The nanobody covered an acidic, mostly helical surface of a universal stress protein from Halobacteria. One helix supplied much of the site, with a second helix, part of a strand and a short loop alongside it.

Target sequence: MERALIVVDDGDSEIALLREAGELAAGVDAELILLALLSTEDVESDLETLEAIADIEHTEYSEDTVRKSAARAADSLAEDVFDDLEVSHTSVVTVSDDDRSEAILETATEYDCDHVFISGRKRSPTGKVVFGDTTQDVLLNFDGRVTVELT

Starting nanobody sequence: EVQLQASGGGLVQAGGSLRLSCAASGRTLSDYDSAWFRQAPGKEREFVTAIMRTFGWTSYTDSVKGRFTISRDNAKNTVYLEMNSLKPEDTAVYYCATLERRRSRPGSGGKKKTYWGQGTQVTVSS

Predicted structure:
């Protein structure tokens, strides 16, 4: 593992996986790419909230405002989770309406990642063991190692 | 639907600190953007700070940057406003609010609904 990708979210289960990824990366002196995925609706919603609560005539809010804020939030989360670890990390923000697996695979290729950390579900309503669509697509299409945390 | 209860206001001398709480019931705050507004006597209500659902990133009005901190505790379903280095001009009734995410469906009319809590008085004496 030289460079690994993980999707960041503010969910508790995502924090546990992020900590594990940090511990493994620190142990082998690997880099982490922290991918923050936003939809165009996420960006529009944030901009609408900013406009609804700010009465500023000359303030411009843009997609870039939301991107930079998301990157700072991902960095801050990583600093908190990795507070006692020495791990090199870089936050990447992607705005896309494509499937999550496509964004993960494209980012992993762009940053030359050899490892992906992903959470997934192990069950279905019928009791059969089924991975979610995102997890399955990454497992089938990523040329490298994948660590899956099952919940 | 969501019910908001703000508390923690009071009288404090300039340079002092207060922590406001906004406890929610009926809905989970992590599903909303949350904000603090304030209204001084004879003035219109103004924005103070917000914490977004998306990654929990925060926005502050310029006059409170570096002095005020918004935070969210999902386990307690509560939003906080930590106020430090208080000034007499911070004297106001403070309101918490939550905003629904944008409705993309045409039936919503594009309307974003805001839910308001009752205010809590903050008074800063010189």
């Amino acid at each position: 593992m030289e460079r690994a990708l993980i999707v960041v979210d503010d969910g508790d289960s995502e924090i546990a996986l992020l900590r594990e990824a940090g511990e493994l990366a620190a142990g082998v002196d690997a880099e982490l790419i922290l991918l923050a995925l936003l939809s165009t609706e996420d960006v529009e919603s944030d901009l609408e909230t900013l406009e609804a609560i700010a009465d500023i005539e000359h303030t411009e809010y843009s997609e870039d405002t939301v991107r930079k804020s998301a990157a700072r939030a991902a960095d801050s989360l990583a600093e908190d989770v990795f507070d006692d670890l020495e791990v090199s990390h870089t936050s990447v923000v992607t705005v896309s309406d494509d499937d999550r697996s496509e964004a993960i695979l494209e980012t992993a290729t762009e940053y030359d990642c050899d490892h992906v950390f992903i959470s997934g579900r192990k069950r279905s309503p019928t009791g059969k063991v089924v991975f979610g669509d995102t997890t399955q697509d990454v497992l089938l299409n990523f040329d490298g190692r994948v660590t899956v945390e099952l919940t | 639907e969501v019910q908001l209860q703000a508390s923690g206001g009071g009288l404090v001398q300039a340079g002092g600190s207060l922590r406001l709480s906004c406890a929610a019931s009926g809905r989970t705050l992590s599903d909303y953007d949350s904000a603090w507004f304030r209204q001084a006597p004879g003035k219109e209500r103004e924005f103070v700070t917000a914490i977004m659902r998306t990654f929990g990133w925060t926005s502050y009005t310029d006059s409170v940057k570096g002095r005020f901190t918004i935070s969210r505790d999902n386990a307690k379903n509560t939003v906080y406003l930590e106020m430090n280095s208080l000034k007499p001009e911070d004297t106001a009734v403070y309101y918490c609010a939550t905003l629904e995410r944008r409705r993309s469906r045409p039936g919503s009319g594009g309307k974003k609904k805001t839910y308001w809590g009752q205010g809590t008085q903050v008074t800063v004496s010189s």

Every structure and binding outcome here came from a model, and none was measured. Residues were numbered sequentially along each chain, not by an antibody scheme.

At the start, binder Asp33 in CDR1 hydrogen-bonded to target Thr49 while sitting close to the like charge of target Asp46. In CDR2, Thr54 and Trp57 both hydrogen-bonded to that aspartate, Met52 lay against target Thr49 and Leu50, and Phe55 reached target Val8, Ala36 and Leu38. Lys112 in CDR3 bonded to target Ser45 and Thr49. From the framework, Phe47 touched target Ile53 and Arg72 formed a salt bridge with target Asp10. Each design was built on the best one so far, the incumbent, and compared with it.

With the starting nanobody as the baseline, D33Y+S104T sharply lowered predicted affinity. Binder Asp33 had bonded to target Thr49, whereas Ser104 in CDR3 had no steady partner. The variant could not be placed reliably, so its contacts were unknown. A tyrosine ring may have been too bulky at position 33, though that replacement was not tested alone.

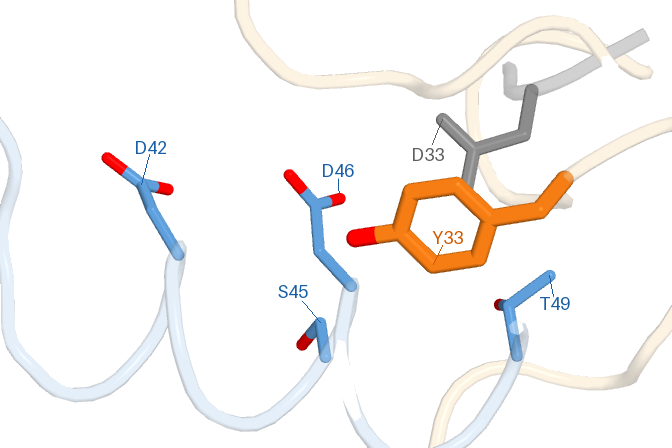
D33Y is shown near target Asp42, Ser45, Asp46 and Thr49, with the old side chain gray, the new one orange and the target's residues blue. Throughout, dashed lines are the polar contacts of just the one model drawn; the text follows the consensus of the predictions, so the two can differ.

Against the incumbent, D33H+T54Y+W57N+K112Y likely lost on binding by a wide margin. The four original side chains had all made hydrogen bonds, reaching target Ser45, Asp46 and Thr49 between them. No dependable pose emerged, and the loss could not be assigned to any one replacement.

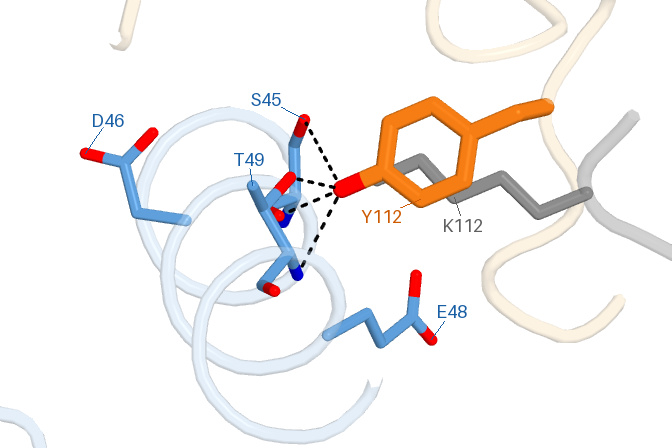
K112Y is shown with target Ser45, Asp46, Glu48 and Thr49.

The short version for L99F+G110K, both in CDR3, was likely better binding. Binder Leu99 had only grazed target Thr49 and Ala52, but phenylalanine settled against both and reached Ile53, plausibly filling spare room over the helix. Lys110 made no steady contact, although its charge could have suited the acidic surface. Binder Arg101 gained a hydrogen bond to target Ser45 and a salt bridge with Asp46, while Lys112 lost one bond to Ser45. This design became the incumbent.

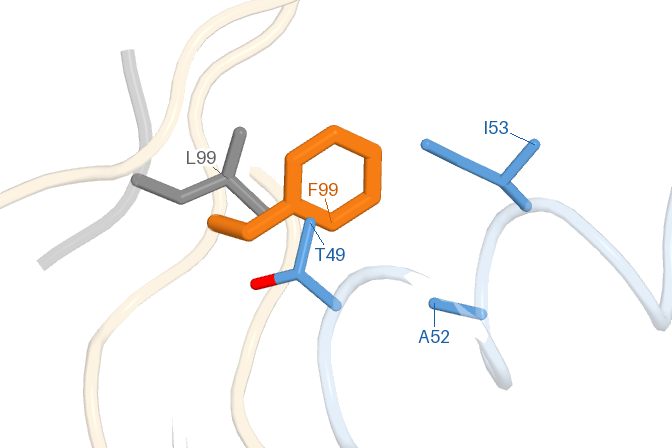
L99F is shown with target Thr49, Ala52 and Ile53.

The T54N+F99Y variant showed reduced binding in the prediction. Binder Thr54 had touched target Asp42 and bonded to Asp46, and Phe99 had covered a largely nonpolar patch. An added hydroxyl might have been awkward to bury there, but the pose was too uncertain to tell.

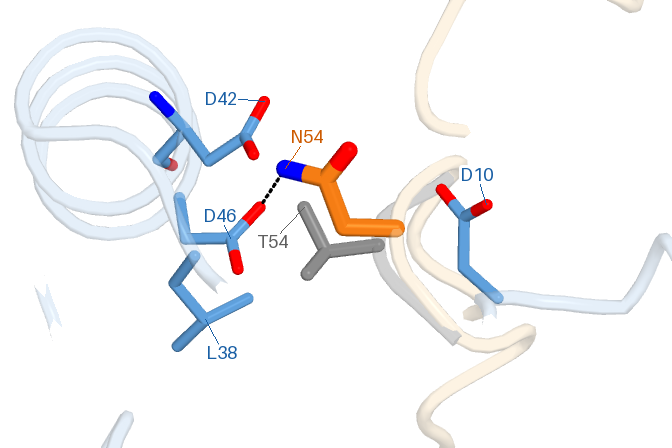
T54N is shown with target Asp10, Leu38, Asp42 and Asp46.

With D33T+T54N+F55M+S104T in place, the target was predicted to be engaged about as well as by the incumbent, in a shifted pose. Binder Thr33 touched target Thr49 without the old hydrogen bond, Asn54 bonded to target Ser69 instead of Asp46, and Met55 kept none of the phenylalanine's contacts. Trp57 also left target Asp46. In exchange, binder Thr104 bonded to target Glu48, and Arg53 formed salt bridges with target Asp10 and Asp46. Gains and losses apparently balanced, and the incumbent stayed.

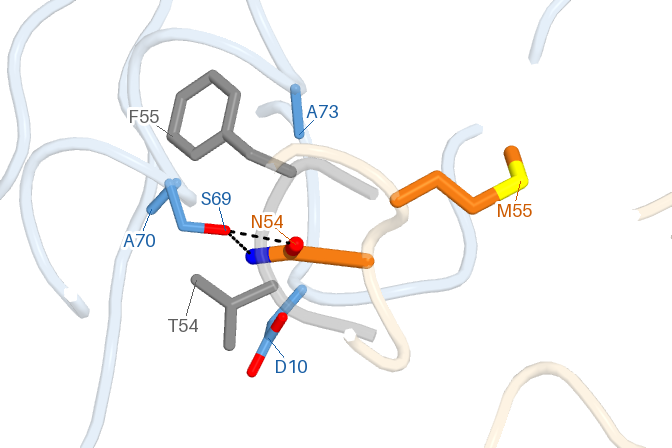
T54N and F55M are shown near target Asp10, Ser69, Ala70 and Ala73, with the old binder laid onto the new pose.

Relative to the incumbent, D33S+W57Q+R101Q+S104Y greatly lowered computed affinity and left no trustworthy pose. Binder Trp57 had combined a hydrogen bond to target Asp46 with broad contact across Leu50 and Ser69, and Arg101 had paired with the same aspartate. Glutamines could supply hydrogen bonds, but neither the ring surface nor the charge, which may explain part of the drop.

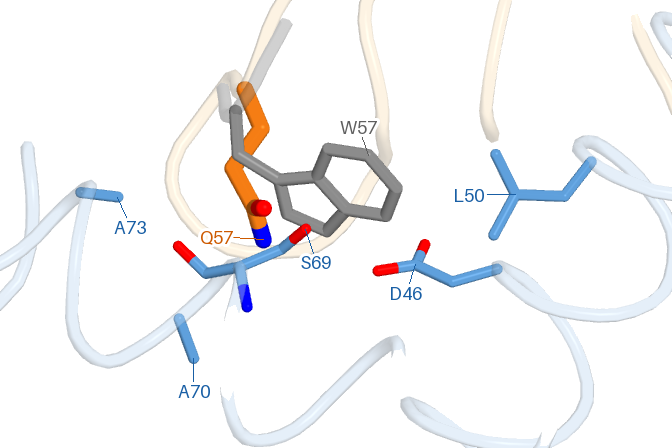
W57Q is shown with target Asp46, Leu50, Ser69, Ala70 and Ala73.

F55Q+K111F likely lost heavily to the incumbent on binding. Binder Phe55 had rested among target Val8, Asp9, Ala36 and Leu38, while Lys111 in CDR3 only brushed target Asp55. The new complex was unresolved. A polar amide in a mostly hydrophobic spot was one possible cost, and removing a positive charge was another.

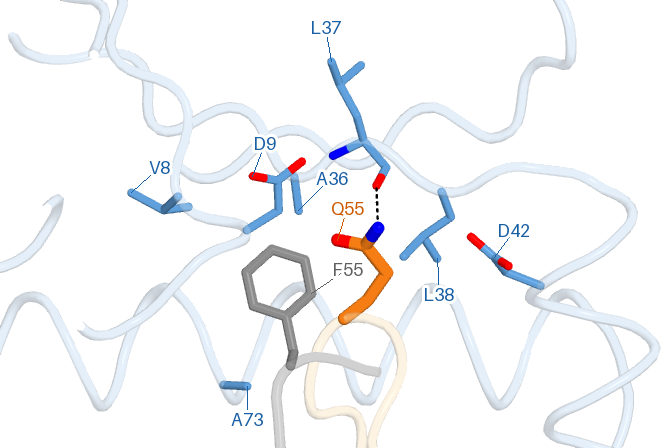
F55Q is shown with target Val8, Asp9, Ala36 and Leu38 and their neighbors.

For T54V+F55Y, the verdict was likely worse binding. Binder Val54 still touched target Asp42 and Asp46 but lacked the hydroxyl that had bonded to Asp46. Tyr55 kept target Ala36 and Leu38 and bonded to the backbone of Leu37, while leaving Val8 and Asp9. Binder Trp57 also lost its packing against target Asp46. The new backbone bond seemed not to repay the weaker hold on that aspartate.

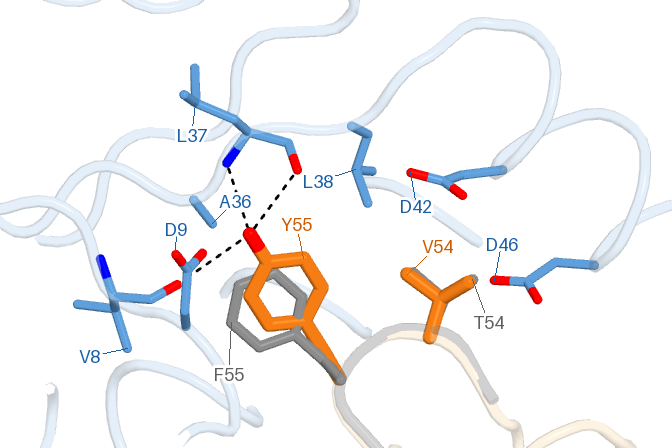
F55Y and T54V are shown with target Val8, Asp9, Ala36, Leu37, Leu38, Asp42 and Asp46.

The M52N+R101T variant showed greatly reduced modelled binding. Binder Met52 had lain across target Asp46 and Thr49, and Arg101 had bonded to Ser45 and Asp46. Shorter polar side chains could have sacrificed both the packing and the salt bridge, although no reliable structure was available to confirm it.

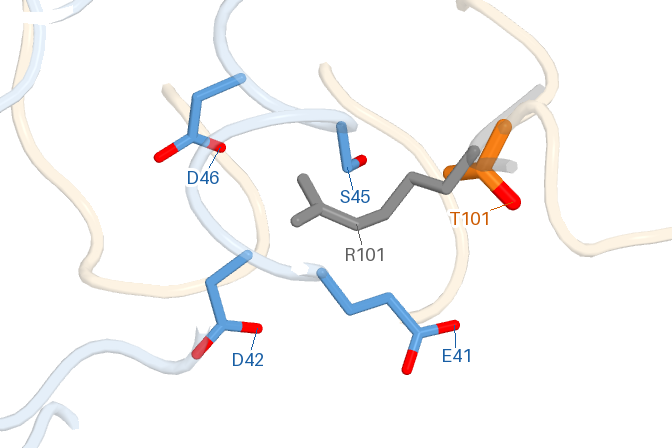
R101T is shown with target Glu41, Asp42, Ser45 and Asp46.

With M52K+T54K+W57H+K111Y in place, the target was expected to be engaged far worse than by the incumbent. The three original CDR2 side chains had all contacted target Asp46, while binder Lys111 was peripheral. The model found no convincing arrangement. Adding lysines near an acid was evidently not enough, perhaps because shape mattered as much as charge.

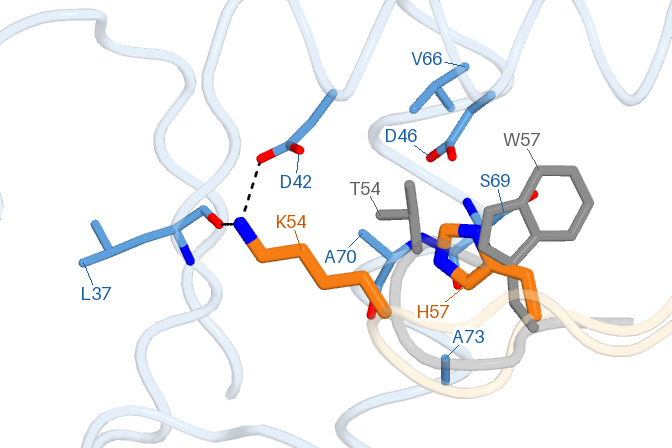
W57H and T54K are shown with target Asp42, Asp46, Val66, Ser69 and nearby residues.

Taking the incumbent as the baseline, M52E+R53H+F99A+S104T steeply lowered predicted affinity, and the pose became uncertain. Glutamate put a negative charge where binder Met52 had touched target Asp46. Histidine replaced the arginine that had paired with target Asp42, and alanine removed the ring over target Thr49, Ala52 and Ile53. Any of these could have contributed.

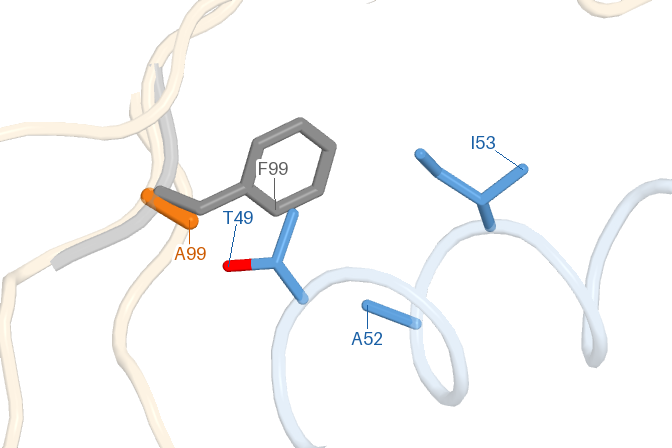
F99A is shown near target Thr49, Ala52 and Ile53, with the variant laid onto the earlier design's pose.

Against the incumbent, F55L likely won on binding by a wide margin. Binder Leu55 kept contact with target Asp9 and gained Ala70, giving up Val8, Ala36 and Leu38. Salt bridges appeared from binder Arg72 to target Asp10 and from binder Arg103 to target Glu41. As a lone replacement, leucine earned the credit, possibly because a smaller, branched hydrophobe let the nanobody seat more comfortably. It was carried forward.

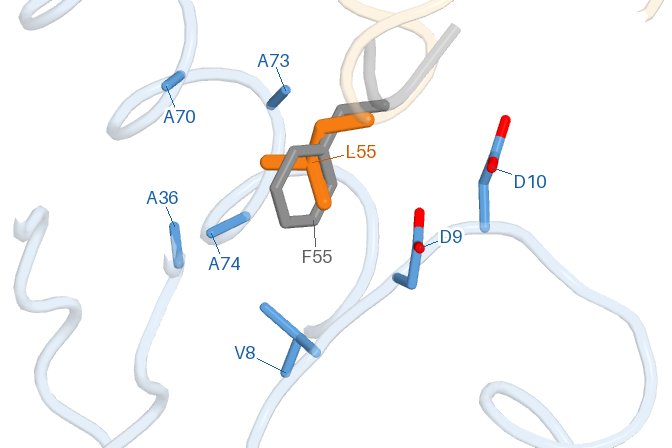
F55L is shown with target Val8, Asp9, Asp10, Ala36, Ala70, Ala73 and Ala74.

In short, L55S+W57F meant likely much worse binding. Serine removed most of the surface that binder Leu55 had offered target Asp9 and Ala70. Phenylalanine kept a ring where Trp57 had met target Leu50, Val66 and Ser69, but had no indole NH to donate to Asp46. Without a credible pose, these explanations remained inferences.

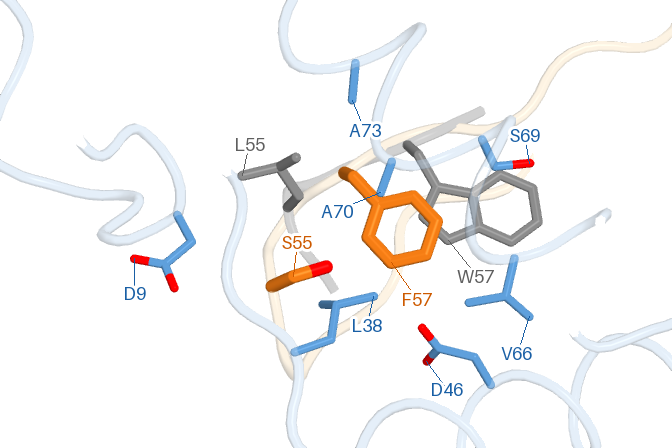
W57F and L55S are shown with target Asp9, Leu38, Asp46, Val66, Ser69, Ala70 and Ala73.

The D33K+K112N variant showed a large fall in predicted binding and could not be positioned with confidence. Lysine at binder position 33 might have complemented target Asp46, but it replaced a short side chain bonded to Thr49. Asparagine was also much shorter than Lys112, which had spanned target Ser45, Glu48 and Thr49. The two effects could not be separated.

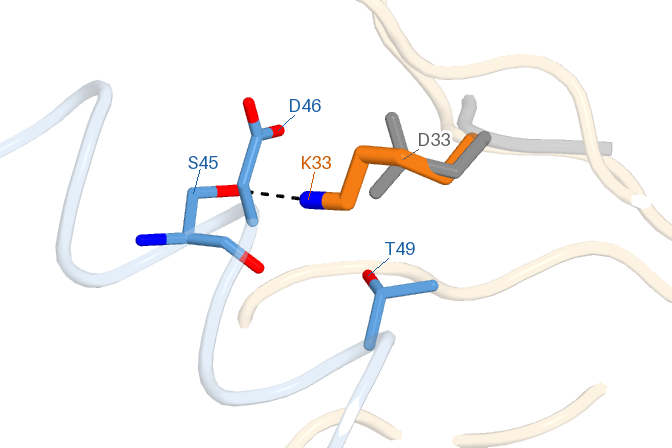
D33K is shown with target Ser45, Asp46 and Thr49.

With G56S+K113L in place, the target was predicted to be engaged better than by the incumbent. Binder Gly56 in CDR2 had hardly reached target Asp10, whereas serine hydrogen-bonded to it, and binder Arg72 lost its salt bridge there. Position 113 in CDR3 made no steady contact with either side chain. Binder Arg101 traded target Ser45 and Asp46 for Glu41. The serine bond was the most visible explanation, though it was not isolated, and both replacements were kept.

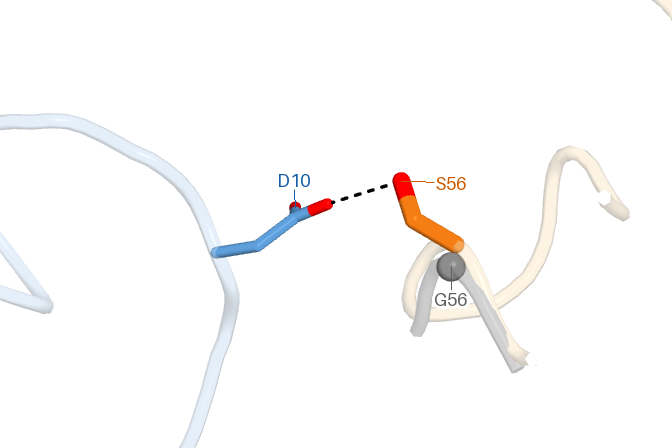
G56S is shown with target Asp10.

From this new baseline, R101F lowered computed affinity. Binder Arg101 had formed salt bridges with target Glu41 and Glu48, while phenylalanine simply leaned on Glu48 and Thr49. Binder Arg53 gained a bond to target Ser45, but Lys112 lost contacts there and Phe99 slipped off target Ile53. In this background, the ring apparently could not make up for the lost charge pairs and disturbed neighbors.

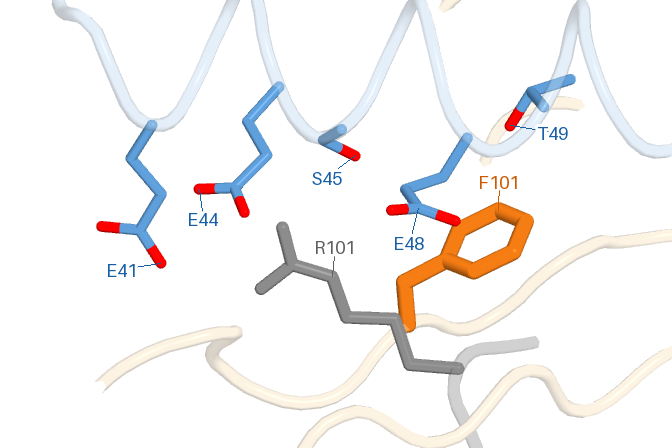
R101F is shown with target Glu41, Glu44, Ser45, Glu48 and Thr49.

D33N likely tied with the incumbent on binding. Binder Asn33 kept the bond to target Thr49 and turned the like-charge encounter with Asp46 into a hydrogen bond. Binder Arg103 gained a salt bridge with target Glu44, but Lys112 lost its hold on target Ser45. The tidier local chemistry gave no net predicted gain, so Asp33 stayed.

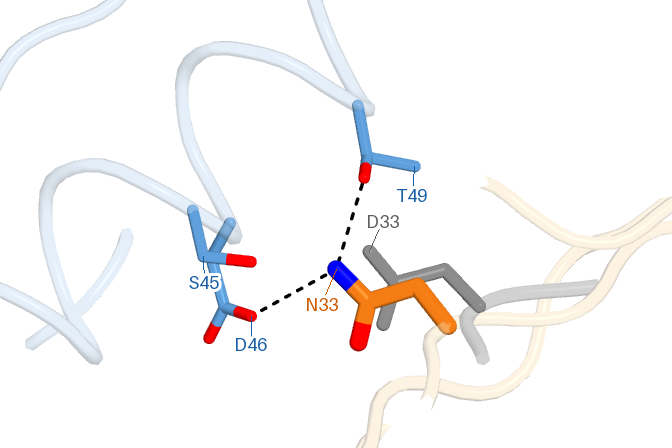
D33N is shown with target Ser45, Asp46 and Thr49.

The short version for Y32I+M52F+R101F+K112L was likely better binding. Binder Phe52 kept the methionine's contacts with target Asp46 and Thr49 and added Leu50. Phe101 exchanged its salt bridges for packing along target Glu44, Ser45 and Glu48, and Leu112 retained only Glu48, without the lysine's hydrogen bonds. Position 32 in CDR1 had no steady contact before or after. Binder Lys110 gained a salt bridge with target Glu44, and framework contacts with target Ile56 and Glu57 were lost as Phe37 met Ile53. Since R101F alone had been unfavorable, its companions presumably either outweighed it or changed its fit. All four replacements were kept.

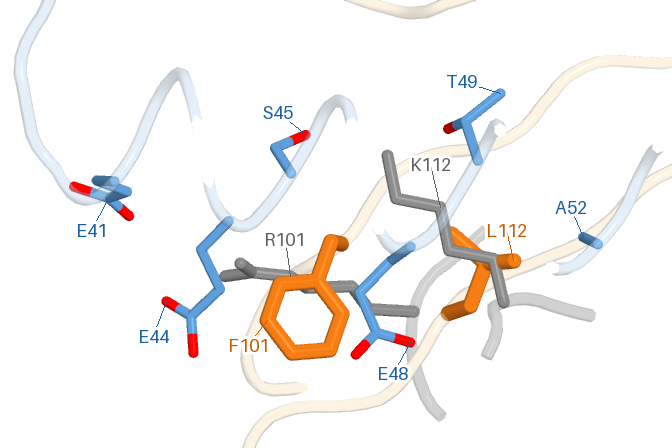
K112L and R101F are shown with target Glu41, Glu44, Ser45, Glu48, Thr49 and Ala52.

That design was the best overall, with a confidently modelled interface and far better predicted binding than the start. It carried Y32I+M52F+F55L+G56S+L99F+R101F+G110K+K112L+K113L.

Final nanobody sequence: EVQLQASGGGLVQAGGSLRLSCAASGRTLSDIDSAWFRQAPGKEREFVTAIFRTLSWTSYTDSVKGRFTISRDNAKNTVYLEMNSLKPEDTAVYYCATFEFRRSRPGSGKKLLTYWGQGTQVTVSS

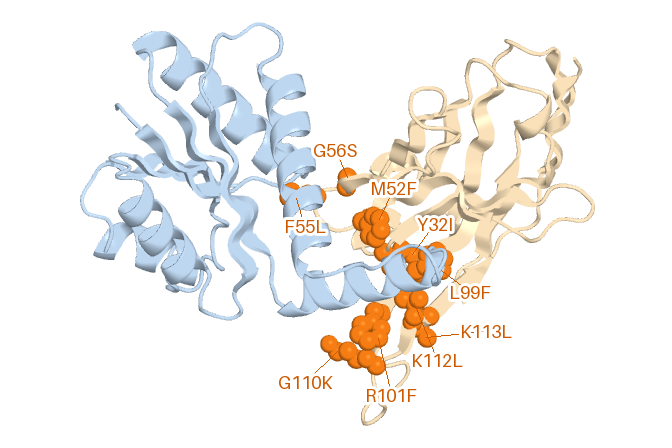
The whole final complex is shown with the target pale blue, the binder pale orange and the side chains that differ from the start as orange spheres.

The predictions favored nonpolar cover over the target helix, combined with well-placed partners for its acids. Binder Phe52 and Phe99, with framework Phe37 and Phe47, covered target Thr49, Leu50, Ala52 and Ile53. Binder Thr54 and Trp57 donated hydrogen bonds to target Asp46, and no design replacing either one improved, although those replacements always came with others. Leucine at binder position 55, against target Asp9 and Ala70, was the clearest single gain, and the best design placed a small donor, Ser56, beside target Asp10.

Positive charge was favored around the edge, with binder Arg53 meeting target Asp42 and Lys110 meeting Glu41 and Glu44. Binder position 33 accepted aspartate or asparagine against target Thr49, and phenylalanine at 101 was favored only alongside other changes, including Phe52 and Leu112. The predictions argued against combinations that put polar or charged side chains at 52, glutamine or serine at 55, or alanine or tyrosine at 99, and against adding lysines to the middle of the interface merely because the target was acidic.